The target was a GyrI-like domain-containing protein from Enterobacterales.

Target sequence: MSIKFVSKASLPITGIRVTGPYAESIPLGFDALSRWVERHAIDAKDWVALYWDDPSQVAPQALRADVAVGFPAEAVLPEDSAVTMVKQTIPGGLFAVYHTKVTKDNFSQAWEDFYTALAGSEYHPVKGACFERYLDDGRSGTYEIEIYQSIAKND

Starting minibinder sequence: SRSDYLKNFVYENAELARYVVEEDGLTKEELVARMMENAESYGRSREEAGLTREELREVFEALFDAIQ

Here is the predicted structure of the unmutated complex.
């Protein structure tokens, strides 16, 4: 297992805010996002799930996330009254990054391994972007992913 | 509570469910199957513990019923 500590440039995105337990809200959000991408013929890259709340700290019904794709900051969103899309930018900065392959059965374990490795490092999590980037669509039964957490160096 | 949880989830997500269902003309069974498969494949990383597969199915069935 290899975790890296890197500075990353900002990533402009557009996406859908979802609320509720991530097991229910994220799948619905990504399906809606996929429909939007197809309807508007978007050249979709950089598929991410951006997590704003920690399930150990926040009640399940209040959990917030964004499901999103890369979208140039200067580009104008297509008009679509059926779904609310939000443009934002994931700020650049220092991240812990874990590149791995997972199956549907071990996403949670990958996140646990990530935070265990981070806890043993010279860095600690800070408030900021925390996201999962999907490098493929998982049709093979596995996903290649990157896990990102905003960090700062320990004193 | 679970009852409050289900009500809030349906309220917050009916618009998105309608978008998905109406674009492809999905039946209830088709929506539930797609969501169950997606739930196994996406965004499970910071997931809270405790939902059985049957509980998850119940959520998506209720969501479909709410948009009819």
């Amino acid at each position: 297992m290899s975790i890296k500590f890197v500075s990353k440039a900002s990533l402009p995105i557009t996406g859908i805010r979802v609320t509720g337990p991530y097991a229910e809200s994220i799948p619905l959000g990504f399906d809606a996002l996929s429909r939007w991408v197809e309807r508007h013929a978007i050249d979709a890259k950089d598929w991410v799930a951006l997590y704003w709340d920690d399930p150990s700290q926040v009640a399940p019904q209040a959990l917030r996330a964004d499901v999103a794709v890369g979208f140039p900051a200067e580009a104008v969103l297509p008009e679509d009254s059926a779904v609310t899309m939000v443009k934002q930018t994931i700020p650049g900065g220092l991240f812990a990054v874990y590149h791995t392959k997972v199956t549907k059965d071990n996403f949670s374990q990958a996140w646990e391994d990530f935070y265990t490795a981070l806890a043993g490092s010279e860095y600690h999590p800070v408030k900021g972007a925390c996201f999962e980037r999907y490098l493929d669509d998982g049709r093979s039964g596995t996903y290649e992913i990157e896990i990102y957490q905003s960090i700062a160096k320990n004193d | 509570s679970r009852s409050d949880y289900l009500k809030n989830f349906v309220y917050e997500n009916a618009e998105l469910a309608r978008y998905v269902v109406e674009e492809d003309g999905l039946t209830k069974e088709e929506l539930v199957a797609r969501m169950m498969e997606n739930a196994e494949s996406y965004g499970r990383s910071r997931e809270e513990a405790g939902l059985t597969r049957e509980e998850l199915r119940e959520v998506f069935e209720a969501l479909f019923d709410a948009i009819q």

All structures and outcomes below were predicted computationally, and none was tested by experiment.

## Design 1: E12N

E12N came out ahead of the starting sequence in the prediction and became the baseline. In the binder's first helix, E12 had only grazed target T19, whereas the shorter, neutral asparagine settled against it, perhaps because it was easier to bury there. Binder N8 also reached target Q61 and binder Y42 hydrogen-bonded to target Y51, while binder N13 lost its hydrogen bond to the T19 backbone.

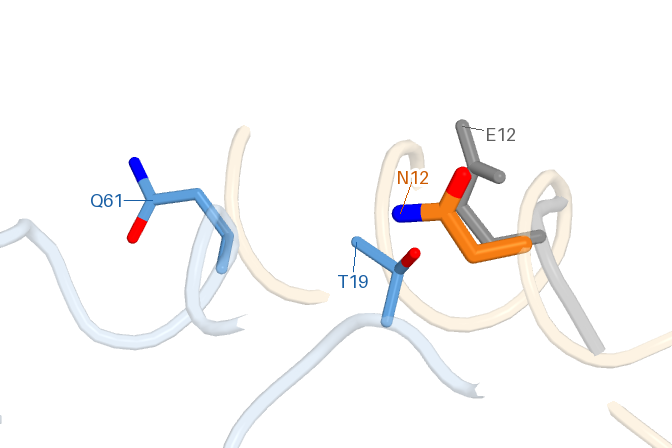
E12N with target T19 and Q61, showing the old side chain in gray, the new one in orange and target residues in blue. These views use one predicted model apiece and draw its polar contacts as dashes; the text counts only contacts that most of the models share.

## Design 2: S3E, N13Q, R44K, E48K

S3E, N13Q, R44K and E48K together were predicted to be severely damaging. The binder could no longer be placed reliably, so its new contacts were unknown. In the baseline, binder N13 had touched target L28 and binder E48 target P55, while binder S3 and R44 had no consistent partners. This design alone could not identify the harmful change.

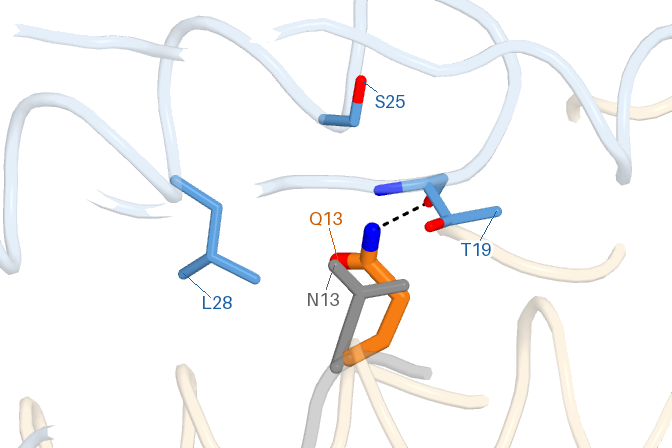
N13Q with target T19, S25 and L28.

## Design 3: N13Q

N13Q alone greatly underperformed in silico. The first-helix asparagine had rested against target L28, and with glutamine the binder's position became uncertain. Both side chains carry an amide, so the extra methylene was probably too much for a snug site. This change would have sufficed to explain design 2.

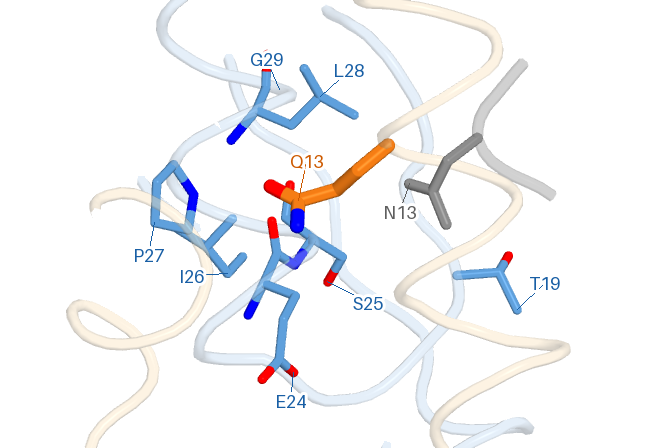
N13Q laid onto the baseline pose, with target T19 and E24 through G29.

## Design 4: Y42F, E48K

Y42F with E48K was predicted to be advantageous, and both were carried forward. In the binder's second helix, Y42 had contacted target Y22, A23, I26 and P27 and hydrogen-bonded to Y51. Phenylalanine kept A23 and P27 and reached target K104 and F107, suggesting that a nonpolar ring suited this patch.

In the following binder loop, K48 gave up target P55 and lay loosely near target E24, where a positive charge may have been preferable. Binder E15 also engaged target V83 and T84. Neither change could be credited separately.

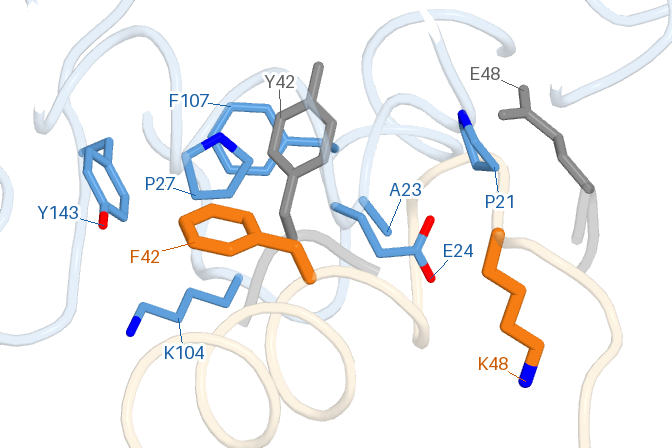
Y42F and E48K with target P21, A23, E24, P27, K104, F107 and Y143.

## Design 5: N13Q, E37D

N13Q with E37D came out far behind in the prediction, without a dependable binding arrangement. Binder E37, in the second helix, had made no lasting contact. The glutamine, replacing the asparagine beside target L28, was the likelier cause given design 3.

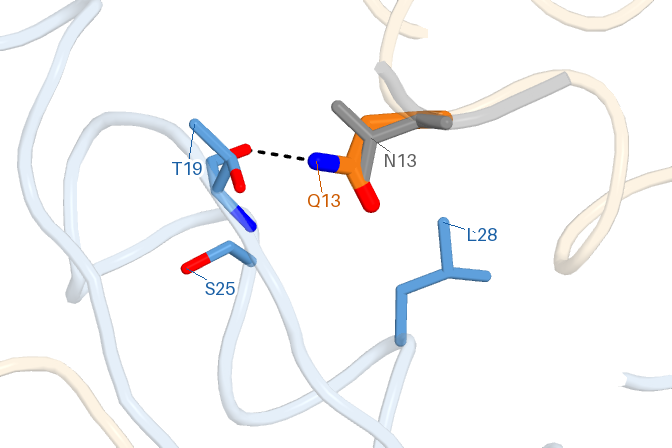
N13Q with target T19, S25 and L28.

## Design 6: L16F, E23L, D24K, A39S

L16F, E23L, D24K and A39S were predicted to diminish binding sharply, leaving the pose unresolved. Binder L16 had nestled among target I16, L28 and A32, and binder A39 had touched target E24. Binder E23 and D24 had formed salt bridges with target R39 and R35, respectively. Removing both acids, placing lysine opposite arginine and enlarging the leucine could each have contributed.

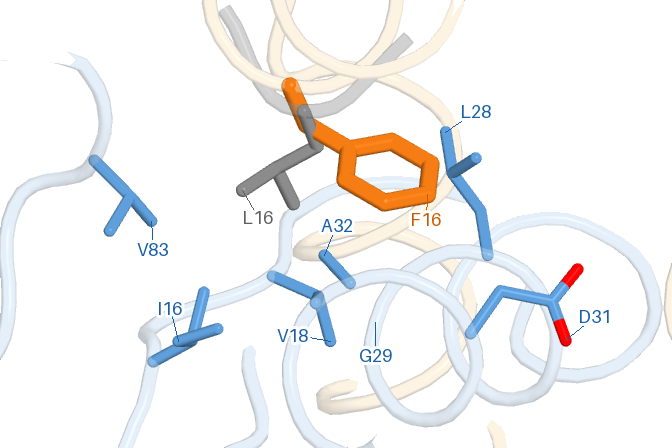
L16F laid onto the baseline pose, with target I16, V18, L28, G29, D31, A32 and V83.

## Design 7: N38Y

N38Y underperformed by a wide margin in silico. In the second helix, N38 had touched target P27, and tyrosine added target F30, D31 and a hydrogen bond to S34. However, the binder shifted, separating its N12, L16 and S41 from target T19, A32 and K104, respectively. In this sequence, accommodating the ring appeared to cost more than its new contacts returned.

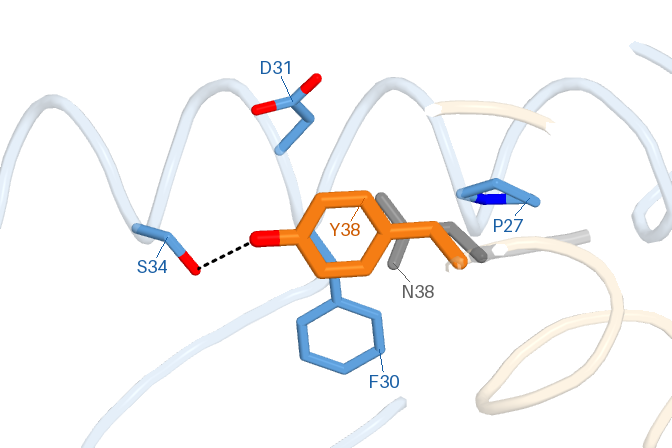
N38Y with target P27, F30, D31 and S34, the old binder laid onto the new pose.

## Design 8: N13Q, R46Y

The prediction put N13Q with R46Y far behind, with no trustworthy placement. Binder loop residue R46 had contacted target Y22, A23 and F107, hydrogen-bonded to Y51 and Y134, and formed a salt bridge with E132. Tyrosine could not supply that charge, but its effect was masked by N13Q, already damaging alone.

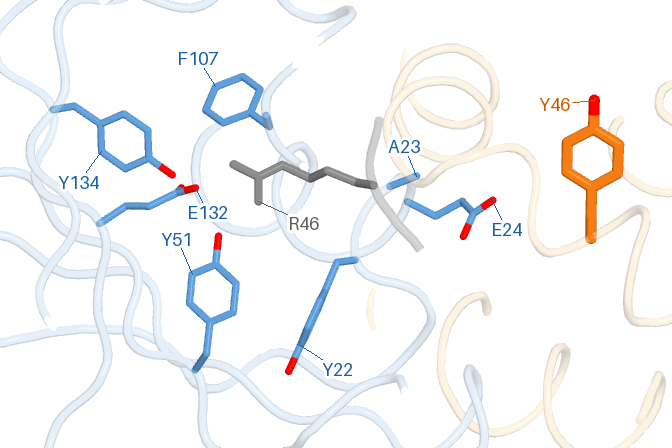
R46Y laid onto the baseline pose, with target Y22, A23, E24, Y51, F107, E132 and Y134.

## Design 9: L16E, R34E

L16E with R34E was predicted to be highly damaging. Binder E16 kept the leucine's neighbors, target I16, L28 and A32, probably at the cost of burying a charge among nonpolar groups. In the second helix, R34E traded a salt bridge with target D31 for one with target R35, and now faced the like charge of D31. The pose moved, and binder S41 and F42 lost contacts.

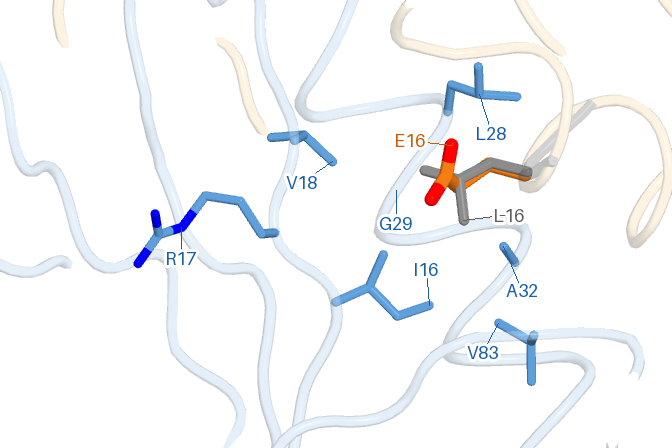
L16E with target I16, R17, V18, L28, G29, A32 and V83.

## Design 10: V20I, G43A

V20I with G43A came out far behind in the prediction. In the first helix, isoleucine retained the valine's contacts with target D31 and A32 and added L28. In the second, alanine lost the glycine's faint contact with target A23. Binder R44 and S45 parted from target D105 and N106, hinting that the added bulk, or the loss of glycine's flexibility, disturbed the loop.

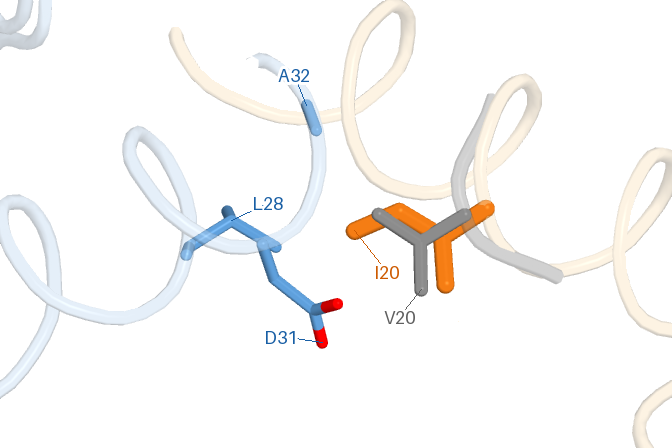
V20I with target L28, D31 and A32.

## Design 11: A39G, K48A

A39G with K48A was predicted to diminish binding greatly. Binder A39 had lain against target E24, whereas glycine only skimmed target A23. Alanine at binder position 48 lost the lysine's light contacts, including that with target E24, and binder F42 left target K104. A less stable second helix and the missing positive charge were both plausible causes.

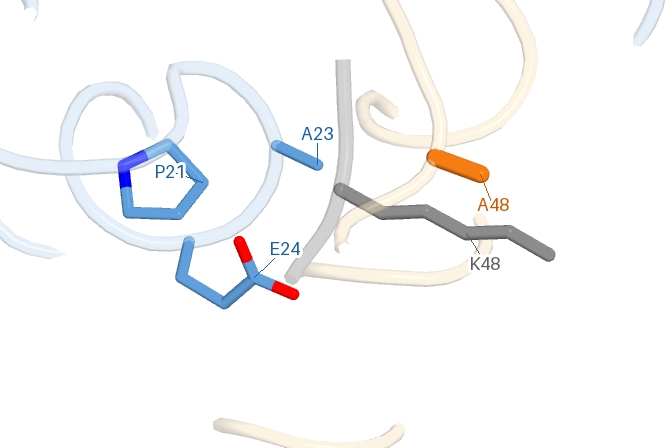
K48A with target P21, A23 and E24.

## Design 12: F9L, D24E

F9L with D24E strongly underperformed in silico. Binder L9 still touched target E24, as the phenylalanine had. The longer acid at binder position 24 lost the salt bridge to target R35 and approached the like-charged target D31. Binder Y5 and E15 also lost contacts, suggesting a less well seated first helix, although either change could have been responsible.

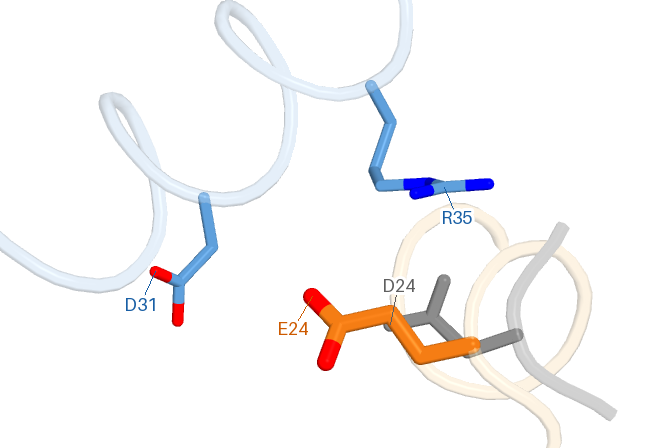
D24E with target D31 and R35.

## Design 13: R2F, N8E

R2F with N8E outperformed the baseline in silico and replaced it. Neither arginine nor phenylalanine at binder position 2 engaged the target. Farther along the first helix, N8 had lacked a stable partner, whereas glutamate reached target Q61. Its length may have helped, as might its greater tendency to form helices, but N8E was not tested alone.

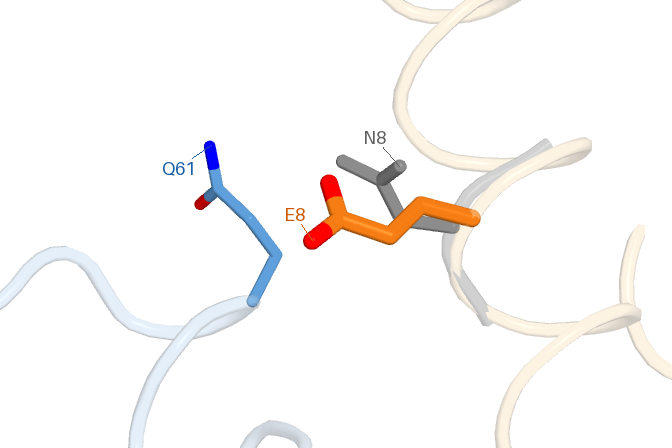
N8E with target Q61.

## Design 14: N38D, K48L

N38D with K48L was predicted to be very damaging. Binder D38 retained the contact with target P27 but brought a negative charge near target D31. Binder L48 lay against target A23, which the lysine had only brushed, while binder E15 left target V83 and T84. Both changes made the binder more negative near target acids, which probably outweighed the added packing.

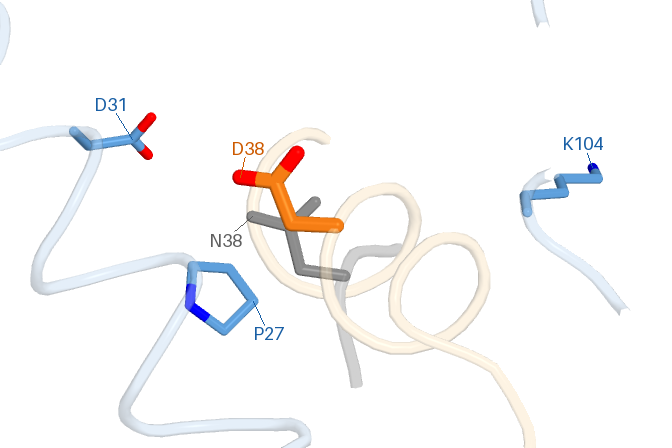
N38D with target P27, D31 and K104.

## Design 15: D24Q, E47V

D24Q with E47V fell far behind in the prediction. Binder Q24 exchanged the salt bridge with target R35 for a hydrogen bond to target D31. Binder loop residue E47 had paired its backbone with target Y22 and A23 and contacted P55 and L63, but valine kept only P55. Its branched side chain may have disfavored the backbone pairing, compounding the lost salt bridge.

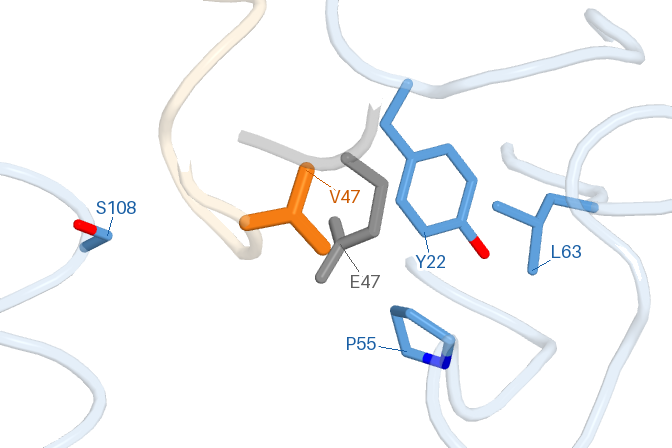
E47V with target Y22, P55, L63 and S108.

## Design 16: Y5G, L16Y, E23M, A39M

Y5G, L16Y, E23M and A39M were predicted to diminish binding substantially. Binder G5 lost the tyrosine's contact with target P21 and hydrogen bond to target E24, and binder M23 could not form the salt bridge with target R39. Binder Y16 left target A32 and reached R17, V18 and V83, while binder M39 met target P27. The pose shifted, possibly to make room for the larger residues at 16 and 39.

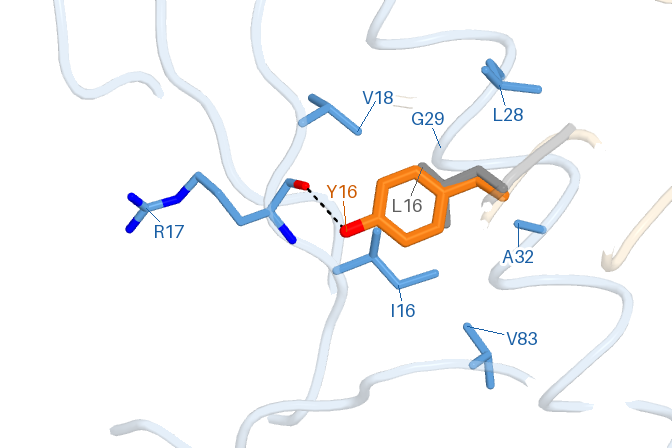
L16Y with target I16, R17, V18, L28, G29, A32 and V83.

## Design 17: R44L, F60V

R44L with F60V underperformed heavily in silico, and the binder's placement became unreliable. Binder R44 had formed a salt bridge from the loop to target D105, and binder F60, in the third helix, had touched target E24. Leucine removed the charge, and the smaller valine may also have loosened the helical bundle.

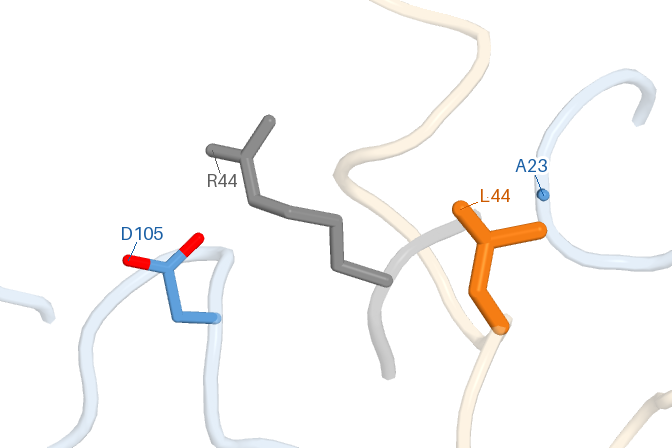
R44L laid onto the baseline pose, with target A23 and D105.

## Design 18: L6A, E37D, N38Y, K48R

L6A, E37D, N38Y and K48R together were predicted to boost binding and formed the new baseline. Binder Y38 kept the asparagine's contact with target P27 and added a hydrogen bond to target D31. Binder position 6 remained off the interface, D37 lightly approached target K104, and R48 preserved a positive charge near target E24. Binder Y5 lost target P21 and E24.

Unlike in design 7, the tyrosine came without a shift in pose. Its effect apparently depended on the surrounding sequence, but the contacts did not reveal which other change mattered.

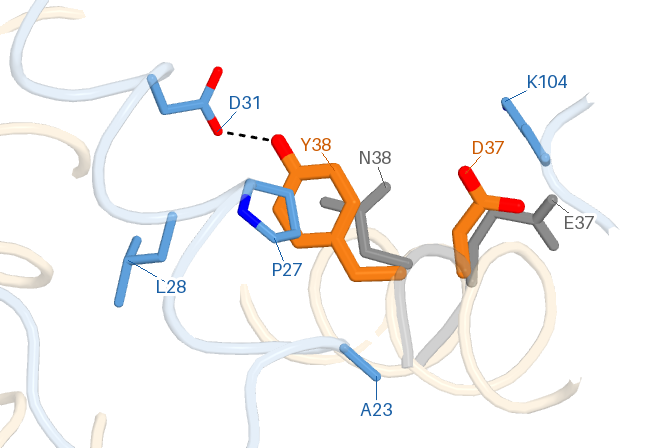
N38Y and E37D with target A23, P27, L28, D31 and K104.

## Design 19: E8K, D24E

E8K with D24E was predicted to be tolerated, scoring about level with the baseline, and was not adopted. Binder K8 still touched target Q61, suggesting that a negative charge was not essential there. Unlike in design 12, glutamate at binder position 24 preserved the salt bridge to target R35. Binder D37 gained a salt bridge with target K104, while binder E15 lost a hydrogen bond to target T84.

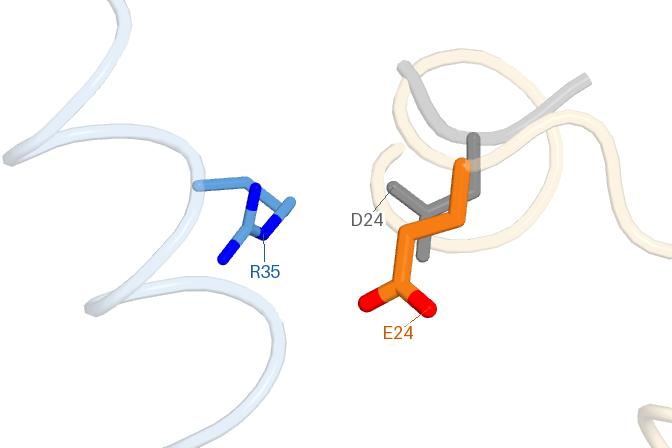
D24E with target R35.

## Final design and target preferences

Design 18 was the best overall, coming out far ahead of the start in the prediction, with a confidently modelled interface. It carried R2F, L6A, N8E, E12N, E37D, N38Y, Y42F and E48R.

Final sequence: SFSDYAKEFVYNNAELARYVVEEDGLTKEELVARMMDYAESFGRSRERAGLTREELREVFEALFDAIQ

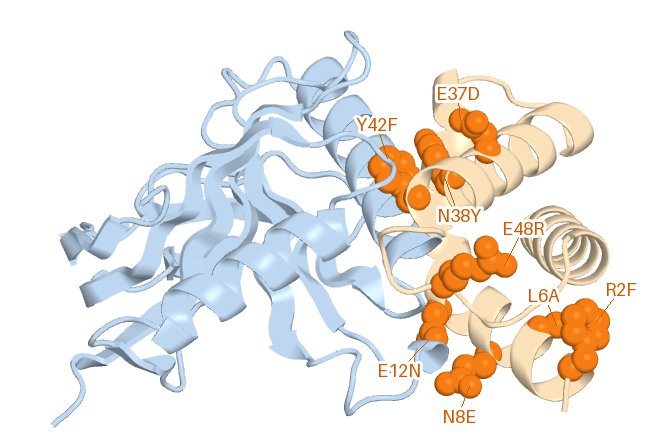
The final complex, with the target in pale blue, the binder in pale orange and side chains that differed from the start as orange spheres.

Along the binder's first helix, the predictions favored asparagine at 12 and 13, against target T19 and L28, and leucine at 16, among target I16, L28 and A32. Binder Y19, never varied, and V20 extended this surface along the target helix bearing A32. Acids at binder 23 and 24 complemented target R39 and R35.

In the second helix and loop, the favored design placed binder R34 opposite target D31, phenylalanine at 42 between target P27 and F107, and a basic residue at 48 near target E24. The loop was held by binder R44 at target D105, binder R46 at target E132, Y51 and Y134, and backbone pairing from binder S45 and E47. Tyrosine at 38 suited only one of the two sequences tested.

The clearest change to avoid was glutamine at binder 13. On evidence from combined changes, the predictions also disfavored charged or aromatic residues at 16, acids facing target D31, removal of the salt-bridging charges and valine at 47. They favored preserving the fit of both helices and the loop over adding contacts that displaced the binder.